Biochemist: The target is an EVE domain-containing protein from the Terrabacteria group, possibly just one domain of it. Its sequence is: MAYWLMKTEPNEYSYDNLVNEGITVWDGISNALALKYLRTMKIGDTALIYHTGKERKIVGTAEIVSLPYPNPTLDDPKLLVIQVKVGNRICNPIHLKQIKQDEYFAGFDLVKLPRLSIVPVSVPYWQRLQEMANG

The starting antibody Fv, numbered sequentially along each chain, is: VH: DVQLVESGGGLVQPGGSLRLSCTVSGISIDDQLFTWVRQAPGKGLEYIGYIFSEDNTNYADSVKGRFTISKDTSKNTVYLQMNSLRAEDTAVYYCARYAKGLLTPGLWGQGTLVTVSS VL: DIQMTQSPSTLSASVGDRVTITCQSSQNIELIILLSWYQQKPGKAPKLLIYWASRLESGVPSRFSGSGSGTEFTLTISSLQPDDFATYYCAGQLVGSLLTFGQGTKLEIK

Structure prediction before any mutation:
Amino acid sequence: MAYWLMKTEPNEYSYDNLVNEGITVWDGISNALALKYLRTMKIGDTALIYHTGKERKIVGTAEIVSLPYPNPTLDDPKLLVIQVKVGNRICNPIHLKQIKQDEYFAGFDLVKLPRLSIVPVSVPYWQRLQEMANG
Amino acid sequence: DVQLVESGGGLVQPGGSLRLSCTVSGISIDDQLFTWVRQAPGKGLEYIGYIFSEDNTNYADSVKGRFTISKDTSKNTVYLQMNSLRAEDTAVYYCARYAKGLLTPGLWGQGTLVTVSS
Amino acid sequence: DIQMTQSPSTLSASVGDRVTITCQSSQNIELIILLSWYQQKPGKAPKLLIYWASRLESGVPSRFSGSGSGTEFTLTISSLQPDDFATYYCAGQLVGSLLTFGQGTKLEIK
Repeated sequence: MAYWLMKTEPNEYSYDNLVNEGITVWDGISNALALKYLRTMKIGDTALIYHTGKERKIVGTAEIVSLPYPNPTLDDPKLLVIQVKVGNRICNPIHLKQIKQDEYFAGFDLVKLPRLSIVPVSVPYWQRLQEMANG
Repeated sequence: DVQLVESGGGLVQPGGSLRLSCTVSGISIDDQLFTWVRQAPGKGLEYIGYIFSEDNTNYADSVKGRFTISKDTSKNTVYLQMNSLRAEDTAVYYCARYAKGLLTPGLWGQGTLVTVSS
Repeated sequence: DIQMTQSPSTLSASVGDRVTITCQSSQNIELIILLSWYQQKPGKAPKLLIYWASRLESGVPSRFSGSGSGTEFTLTISSLQPDDFATYYCAGQLVGSLLTFGQGTKLEIK
């Protein structure tokens, strides 16, 4: 099982939208590194949903429920999508400011690569984020 | 709120050219899928083509080679350049956006009329 | 691209009626996520009603529903209201092709 962080602009698609829908297709990914990560995702992987813009916080979890596949509305096989299912809302959302102020995350790509919309989350980072979410 | 407003329609002679604009407010057009759809008077809807990026466009056979869709991110505007216009291109032209996860055009502008006539 | 054929082309019904509009594709639509329904009123842009064959778009009344798979899809209005007078379009595509609209069904209220 791998862990991911997936960014979304909440004015465009929020965690509340995912709660209401239950499952969606995560599309609109064009960055080569993000697509590389998406290609490695497996069914059962866990994603942290991150709200960009002014919120800049991790707000909940989702589960990867499909293998990656070409966006069926486009004729470019390199542009991939994946299906995600709502997980659990995080009671204490984790703000980017908290992550940046924590030296433990100095090597975390959320901090180092702010434009990357799919970020791998190592097991140590996952565990520390879970501790922050709970308390 | 997100809004799409088409402009640039009007009367044009056969063989002429016209550029339509779709001005987008409320979101950036970066990495957003946009489409143009037209509707001839009294007829159904016809999908013209889409733009995801300058490298990712596609067009219906009826307009391929004559129409080009482009984006200007500095003006947050999607364009439809129409060349070699014919009478059968007379229609209301809508721009529309694929919102995340829909896989179909979800948000539409109000349309702009193009009339191709002598 | 596929052809989408709607039936009936025109439908007359009374307020409170249950109505069903059928859409047939010329080829199997392998992914139902590529099938949608639109409502259009005179002088207005189309409005998305249903995506993924059966999911209601936000703000669409629950009297609308969609179903189907393969080559046959339906839009049902469980109890027709005066506001439902409009033309309805299905839209579908094969993977990687362009979206094709049906020819439309004009719903007239008696």

Where does it sit?

Structural biologist: Mostly on loops, around target E12 and Y13, E21 to S30, and Y69 to L79. All structures and outcomes here come from computation, not measurement.

Biochemist: What does heavy N58K/A99L do?

Structural biologist: It is predicted to improve binding and becomes the current lead. In CDR-H2, N58 only grazes target D75, whereas lysine forms a salt bridge with it. L99 in CDR-H3 brushes target E12, which loses its hydrogen bond to heavy Q32. The charge pairing is a plausible cause, though neither change is tested alone.

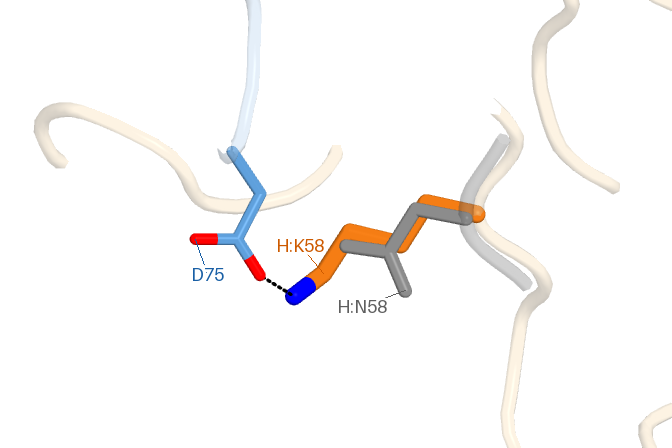
Heavy N58K beside target D75, with the old side chain gray, the new one orange and target residues blue. These views use one predicted model apiece and draw its polar contacts as dashes; the text follows the consensus of the predictions, so the two can differ.

Biochemist: And heavy L99A/K100S?

Structural biologist: That design is a poorer predicted binder. Position 99 hardly meets the target either way. K100 lies against target Y13 and W26 and forms a salt bridge and backbone hydrogen bond with D27. Serine hydrogen-bonds to target E12 and keeps Y13, but seems too short for the rest.

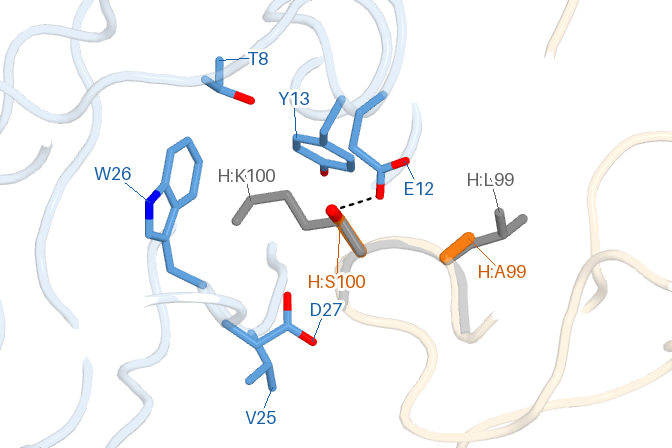
Heavy L99A/K100S near target E12, Y13, W26 and D27.

Biochemist: How about heavy K100R/L103Q?

Structural biologist: Predicted binding is greatly impaired. Arginine pairs with target E12, leaving W26 and D27. In the same loop, L103 rests against target V25 and T73, while glutamine hydrogen-bonds to N71 and T73. The new polar contacts apparently cannot replace the lost packing.

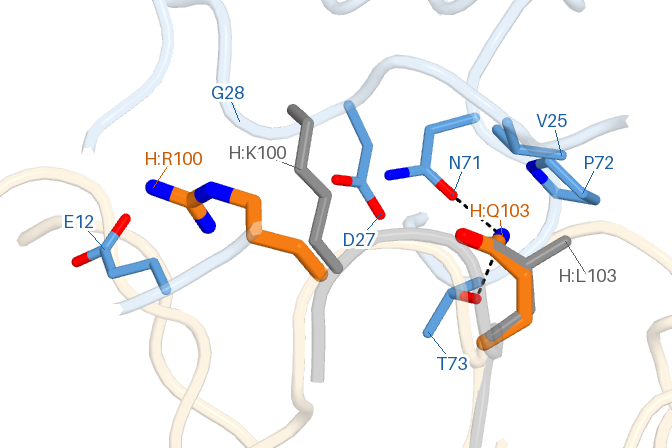
Heavy K100R/L103Q near target E12, V25, D27, N71 and T73.

Biochemist: What about heavy Y50F/N56H, in CDR-H2?

Structural biologist: It is a much poorer predicted binder. Phenylalanine still touches target L74 but lacks the hydroxyl that bonds to the D75 backbone. Histidine hydrogen-bonds to target D76 and leans on L79, both marginal contacts for N56. I suspect the missing hydroxyl, but either change could be responsible.

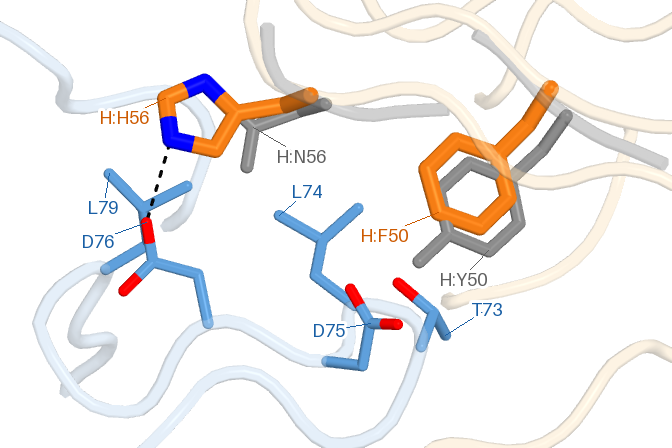
Heavy Y50F/N56H with target L74, D75, D76 and L79.

Biochemist: And heavy K58S/G101E?

Structural biologist: The pair is predicted to impair binding severely, and the model cannot place the antibody reliably. Serine cannot keep the salt bridge to target D75. G101 bonds through its backbone to target D27, so a glutamate there might be repelled.

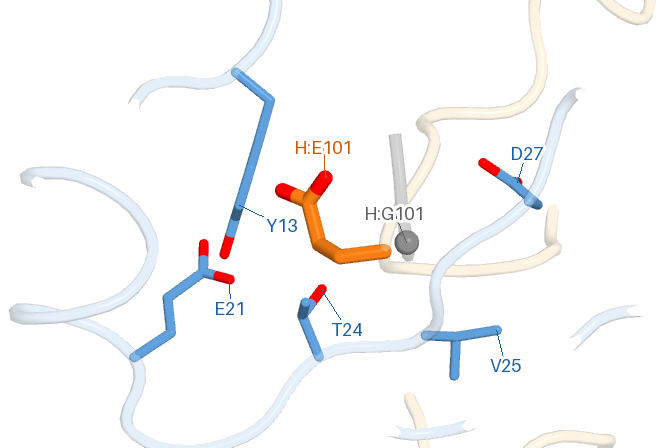
Heavy G101E near target Y13, V25 and D27.

Biochemist: In CDR-H1, what does heavy I27L/L33G do?

Structural biologist: It gives a far poorer predicted binder. Position 27 moves from skimming target E12 to touching E9. Glycine gives up L33's hydrophobic contact with target L74, and heavy Y98 and L103 both leave target T73, suggesting that L33 supports neighboring contacts.

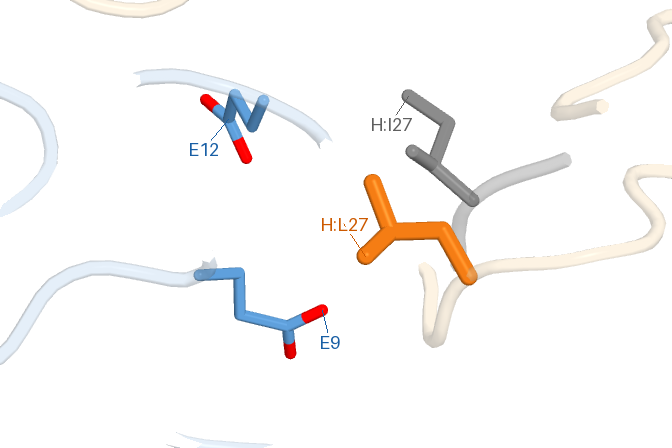
Heavy I27L with target E9 and E12.

Biochemist: And heavy Y50G alone?

Structural biologist: That is predicted to impair binding. The ring's contact with target L74 and the hydrogen bond to the D75 backbone both disappear. Heavy K58 picks up target L74 and the T73 backbone, and heavy Q32 regains target E12, apparently without making up the loss.

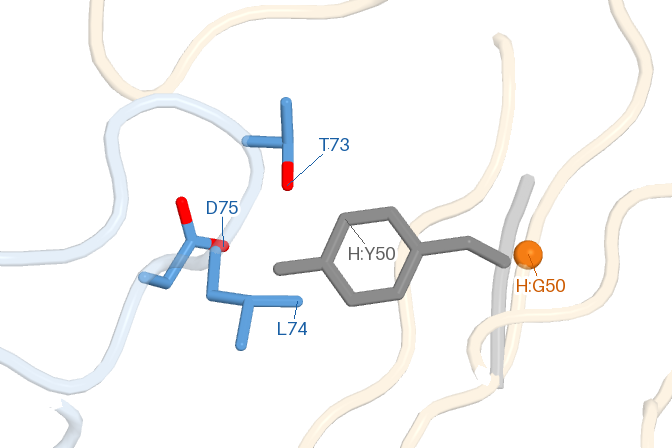
Heavy Y50G with target T73, L74 and D75.

Biochemist: What of heavy K100T with light I33V?

Structural biologist: Together they impair predicted binding sharply. Threonine keeps only target Y13, and the CDR-L1 residue trades a faint touch of target Y69 for one of P72. Heavy G101 gains backbone bonds to target T24 and V25, but heavy R97 loses its salt bridge to target E12, and light Y51 its hydrogen bond to target E21.

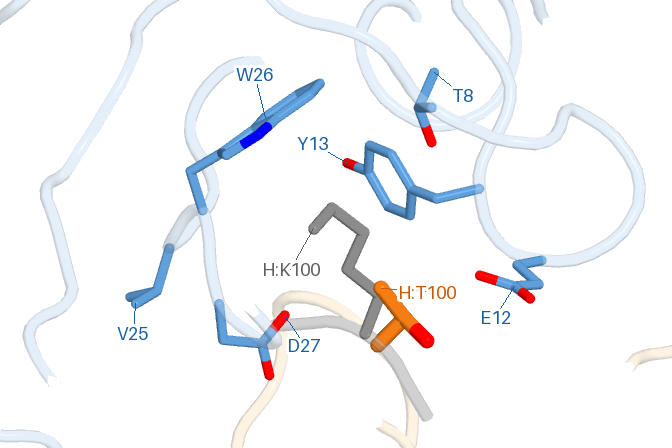
Heavy K100T near target Y13, W26 and D27.

Biochemist: And heavy K100L by itself?

Structural biologist: It is a much poorer predicted binder. Leucine lies against target E12 instead of Y13, W26 and D27, and heavy L103 slips from target T73 toward D27 and P72. Being hydrophobic is evidently not enough here.

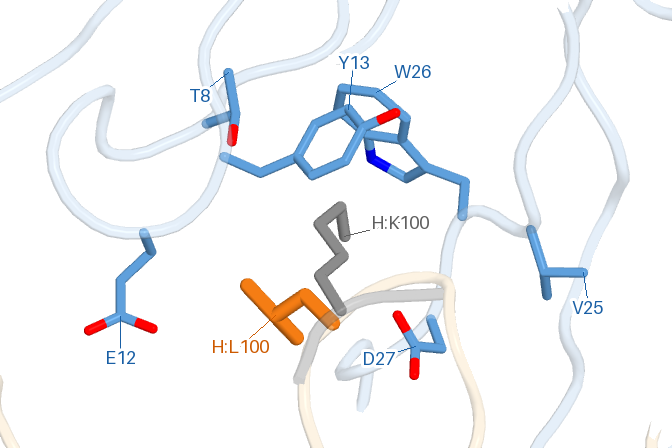
Heavy K100L near target E12, Y13, W26 and D27.

Biochemist: What happens with heavy G101S?

Structural biologist: Predicted binding is impaired. Serine keeps the backbone bond to target D27, touches Y13 and bonds to the V25 backbone. Yet heavy Y98 and L103 lose target T73, so even a small side chain may displace the loop.

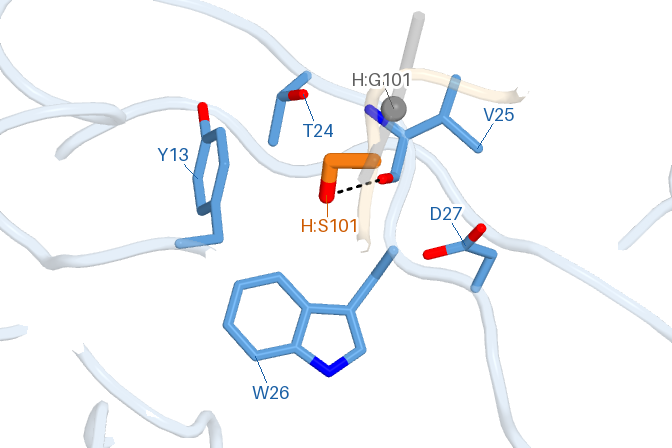
Heavy G101S with target Y13, V25 and D27.

Biochemist: And heavy L33A/K100F?

Structural biologist: That makes a far poorer predicted binder. Alanine loses target L74, phenylalanine finds no stable partner in place of lysine's, and heavy Y98 leaves target T73. This design cannot separate the two changes.

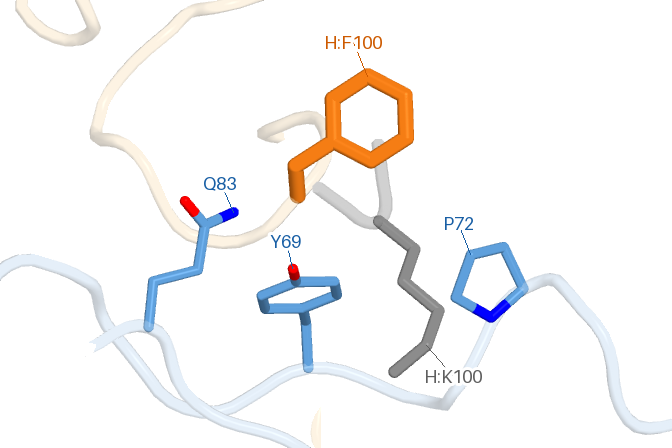
Heavy K100F near target Y69, P72 and Q83, with the old binder laid onto the new pose.

Biochemist: How does heavy Y98E with light L31Y fare?

Structural biologist: It is predicted to impair binding greatly, with no trustworthy placement on the target. In the current lead, heavy Y98 covers target T73 and light L31 meets target P72. Adding charge at one and bulk at the other could spoil that fit.

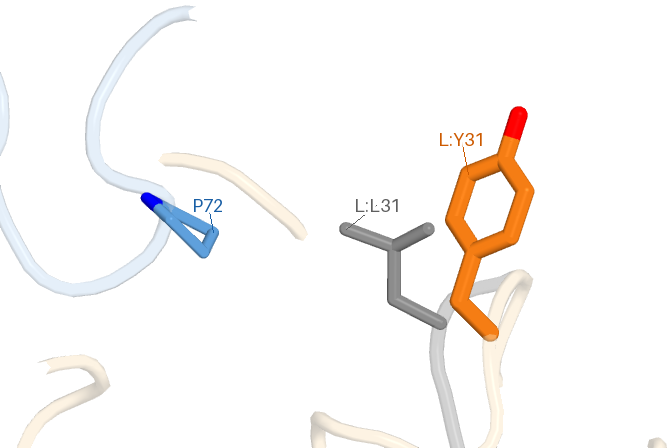
Light L31Y near target P72, with the variant laid onto the earlier design's pose.

Biochemist: And heavy D31N/K100F?

Structural biologist: This is a better predicted binder and becomes the current lead. N31 keeps aspartate's hydrogen bond to target S30, without the charge. Phenylalanine gives up target D27 but lies against Y13 and W26, which suits an aromatic ring, and heavy N56 gains a hydrogen bond to target D76. So F100 can be accommodated, and its earlier result may reflect L33A, though D31N could account for the gain here.

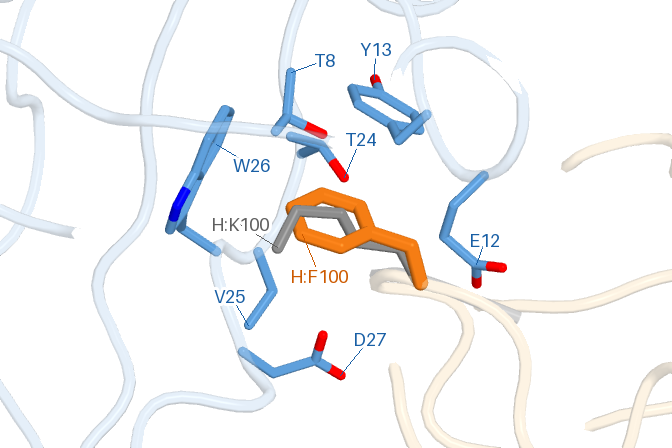
Heavy K100F with target Y13, W26 and D27.

Biochemist: What about heavy Y50V/F52Y?

Structural biologist: It is a much poorer predicted binder, and its position on the target is uncertain. Valine has neither Y50's ring for target L74 nor its hydroxyl for the D75 backbone. F52 sits among target S30, L74 and L79, where an added hydroxyl may not fit.

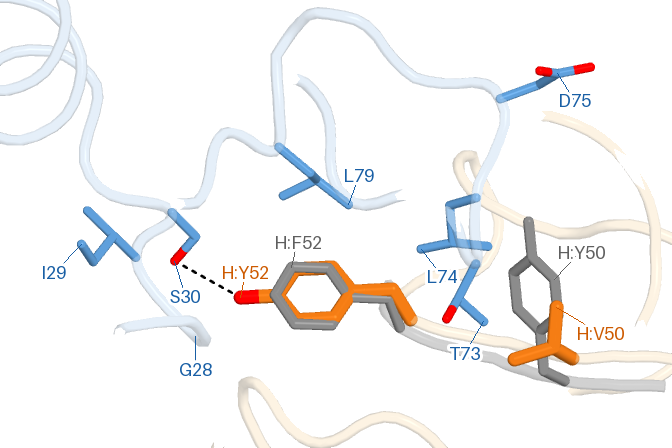
Heavy Y50V/F52Y near target S30, L74, D75 and L79.

Biochemist: And heavy L102R?

Structural biologist: It is predicted to improve binding and is carried forward. Leucine has no lasting target contact, whereas arginine reaches target E21 to form a salt bridge, the likely source of the gain. Heavy L103 also picks up target P72.

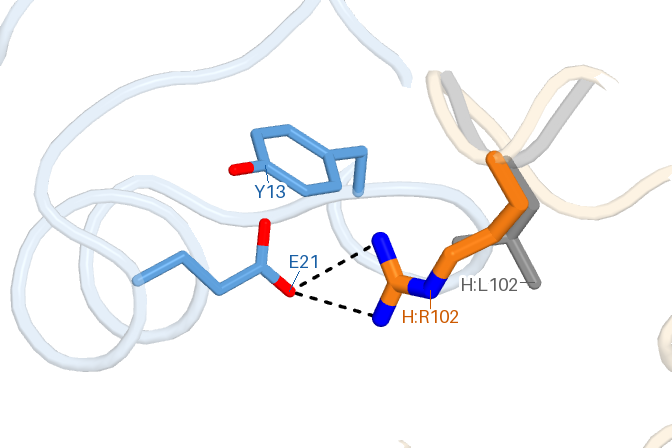
Heavy L102R with target Y13 and E21.

Biochemist: Which design is best overall?

Structural biologist: That last one, carrying heavy D31N/N58K/A99L/K100F/L102R. It is a far better predicted binder than the start, with a confidently modelled interface. Its sequence is: VH: DVQLVESGGGLVQPGGSLRLSCTVSGISIDNQLFTWVRQAPGKGLEYIGYIFSEDNTKYADSVKGRFTISKDTSKNTVYLQMNSLRAEDTAVYYCARYLFGRLTPGLWGQGTLVTVSS VL: DIQMTQSPSTLSASVGDRVTITCQSSQNIELIILLSWYQQKPGKAPKLLIYWASRLESGVPSRFSGSGSGTEFTLTISSLQPDDFATYYCAGQLVGSLLTFGQGTKLEIK

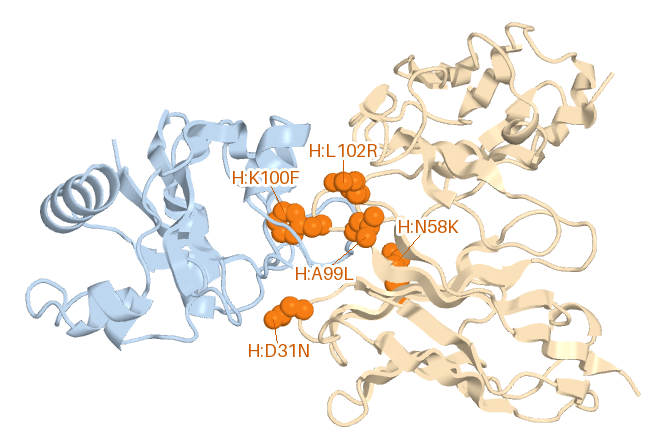
The final complex, target pale blue and binder pale orange, with side chains that differ from the start as orange spheres.

Biochemist: What does this target want from a binder?

Structural biologist: The predictions favor hydrophobic and aromatic cover for the target's P72 to L74 stretch, from heavy L33, Y50, F52, Y98 and L103 and light L31, L34 and V95. Tyrosine at heavy 50 also bonds to the target backbone, while light W52 covers target I23 to V25.

They favor positive side chains facing target D75 and E21, at heavy 58 and 102. Heavy 100 does best when it touches both target Y13 and W26, as lysine or phenylalanine can, and heavy 101 does best as glycine.

Avoid shrinking heavy 33 or 50, or trading packing for polar contacts, though much of that evidence comes from paired changes. Extra hydrogen bonds alone do not ensure a better predicted binder.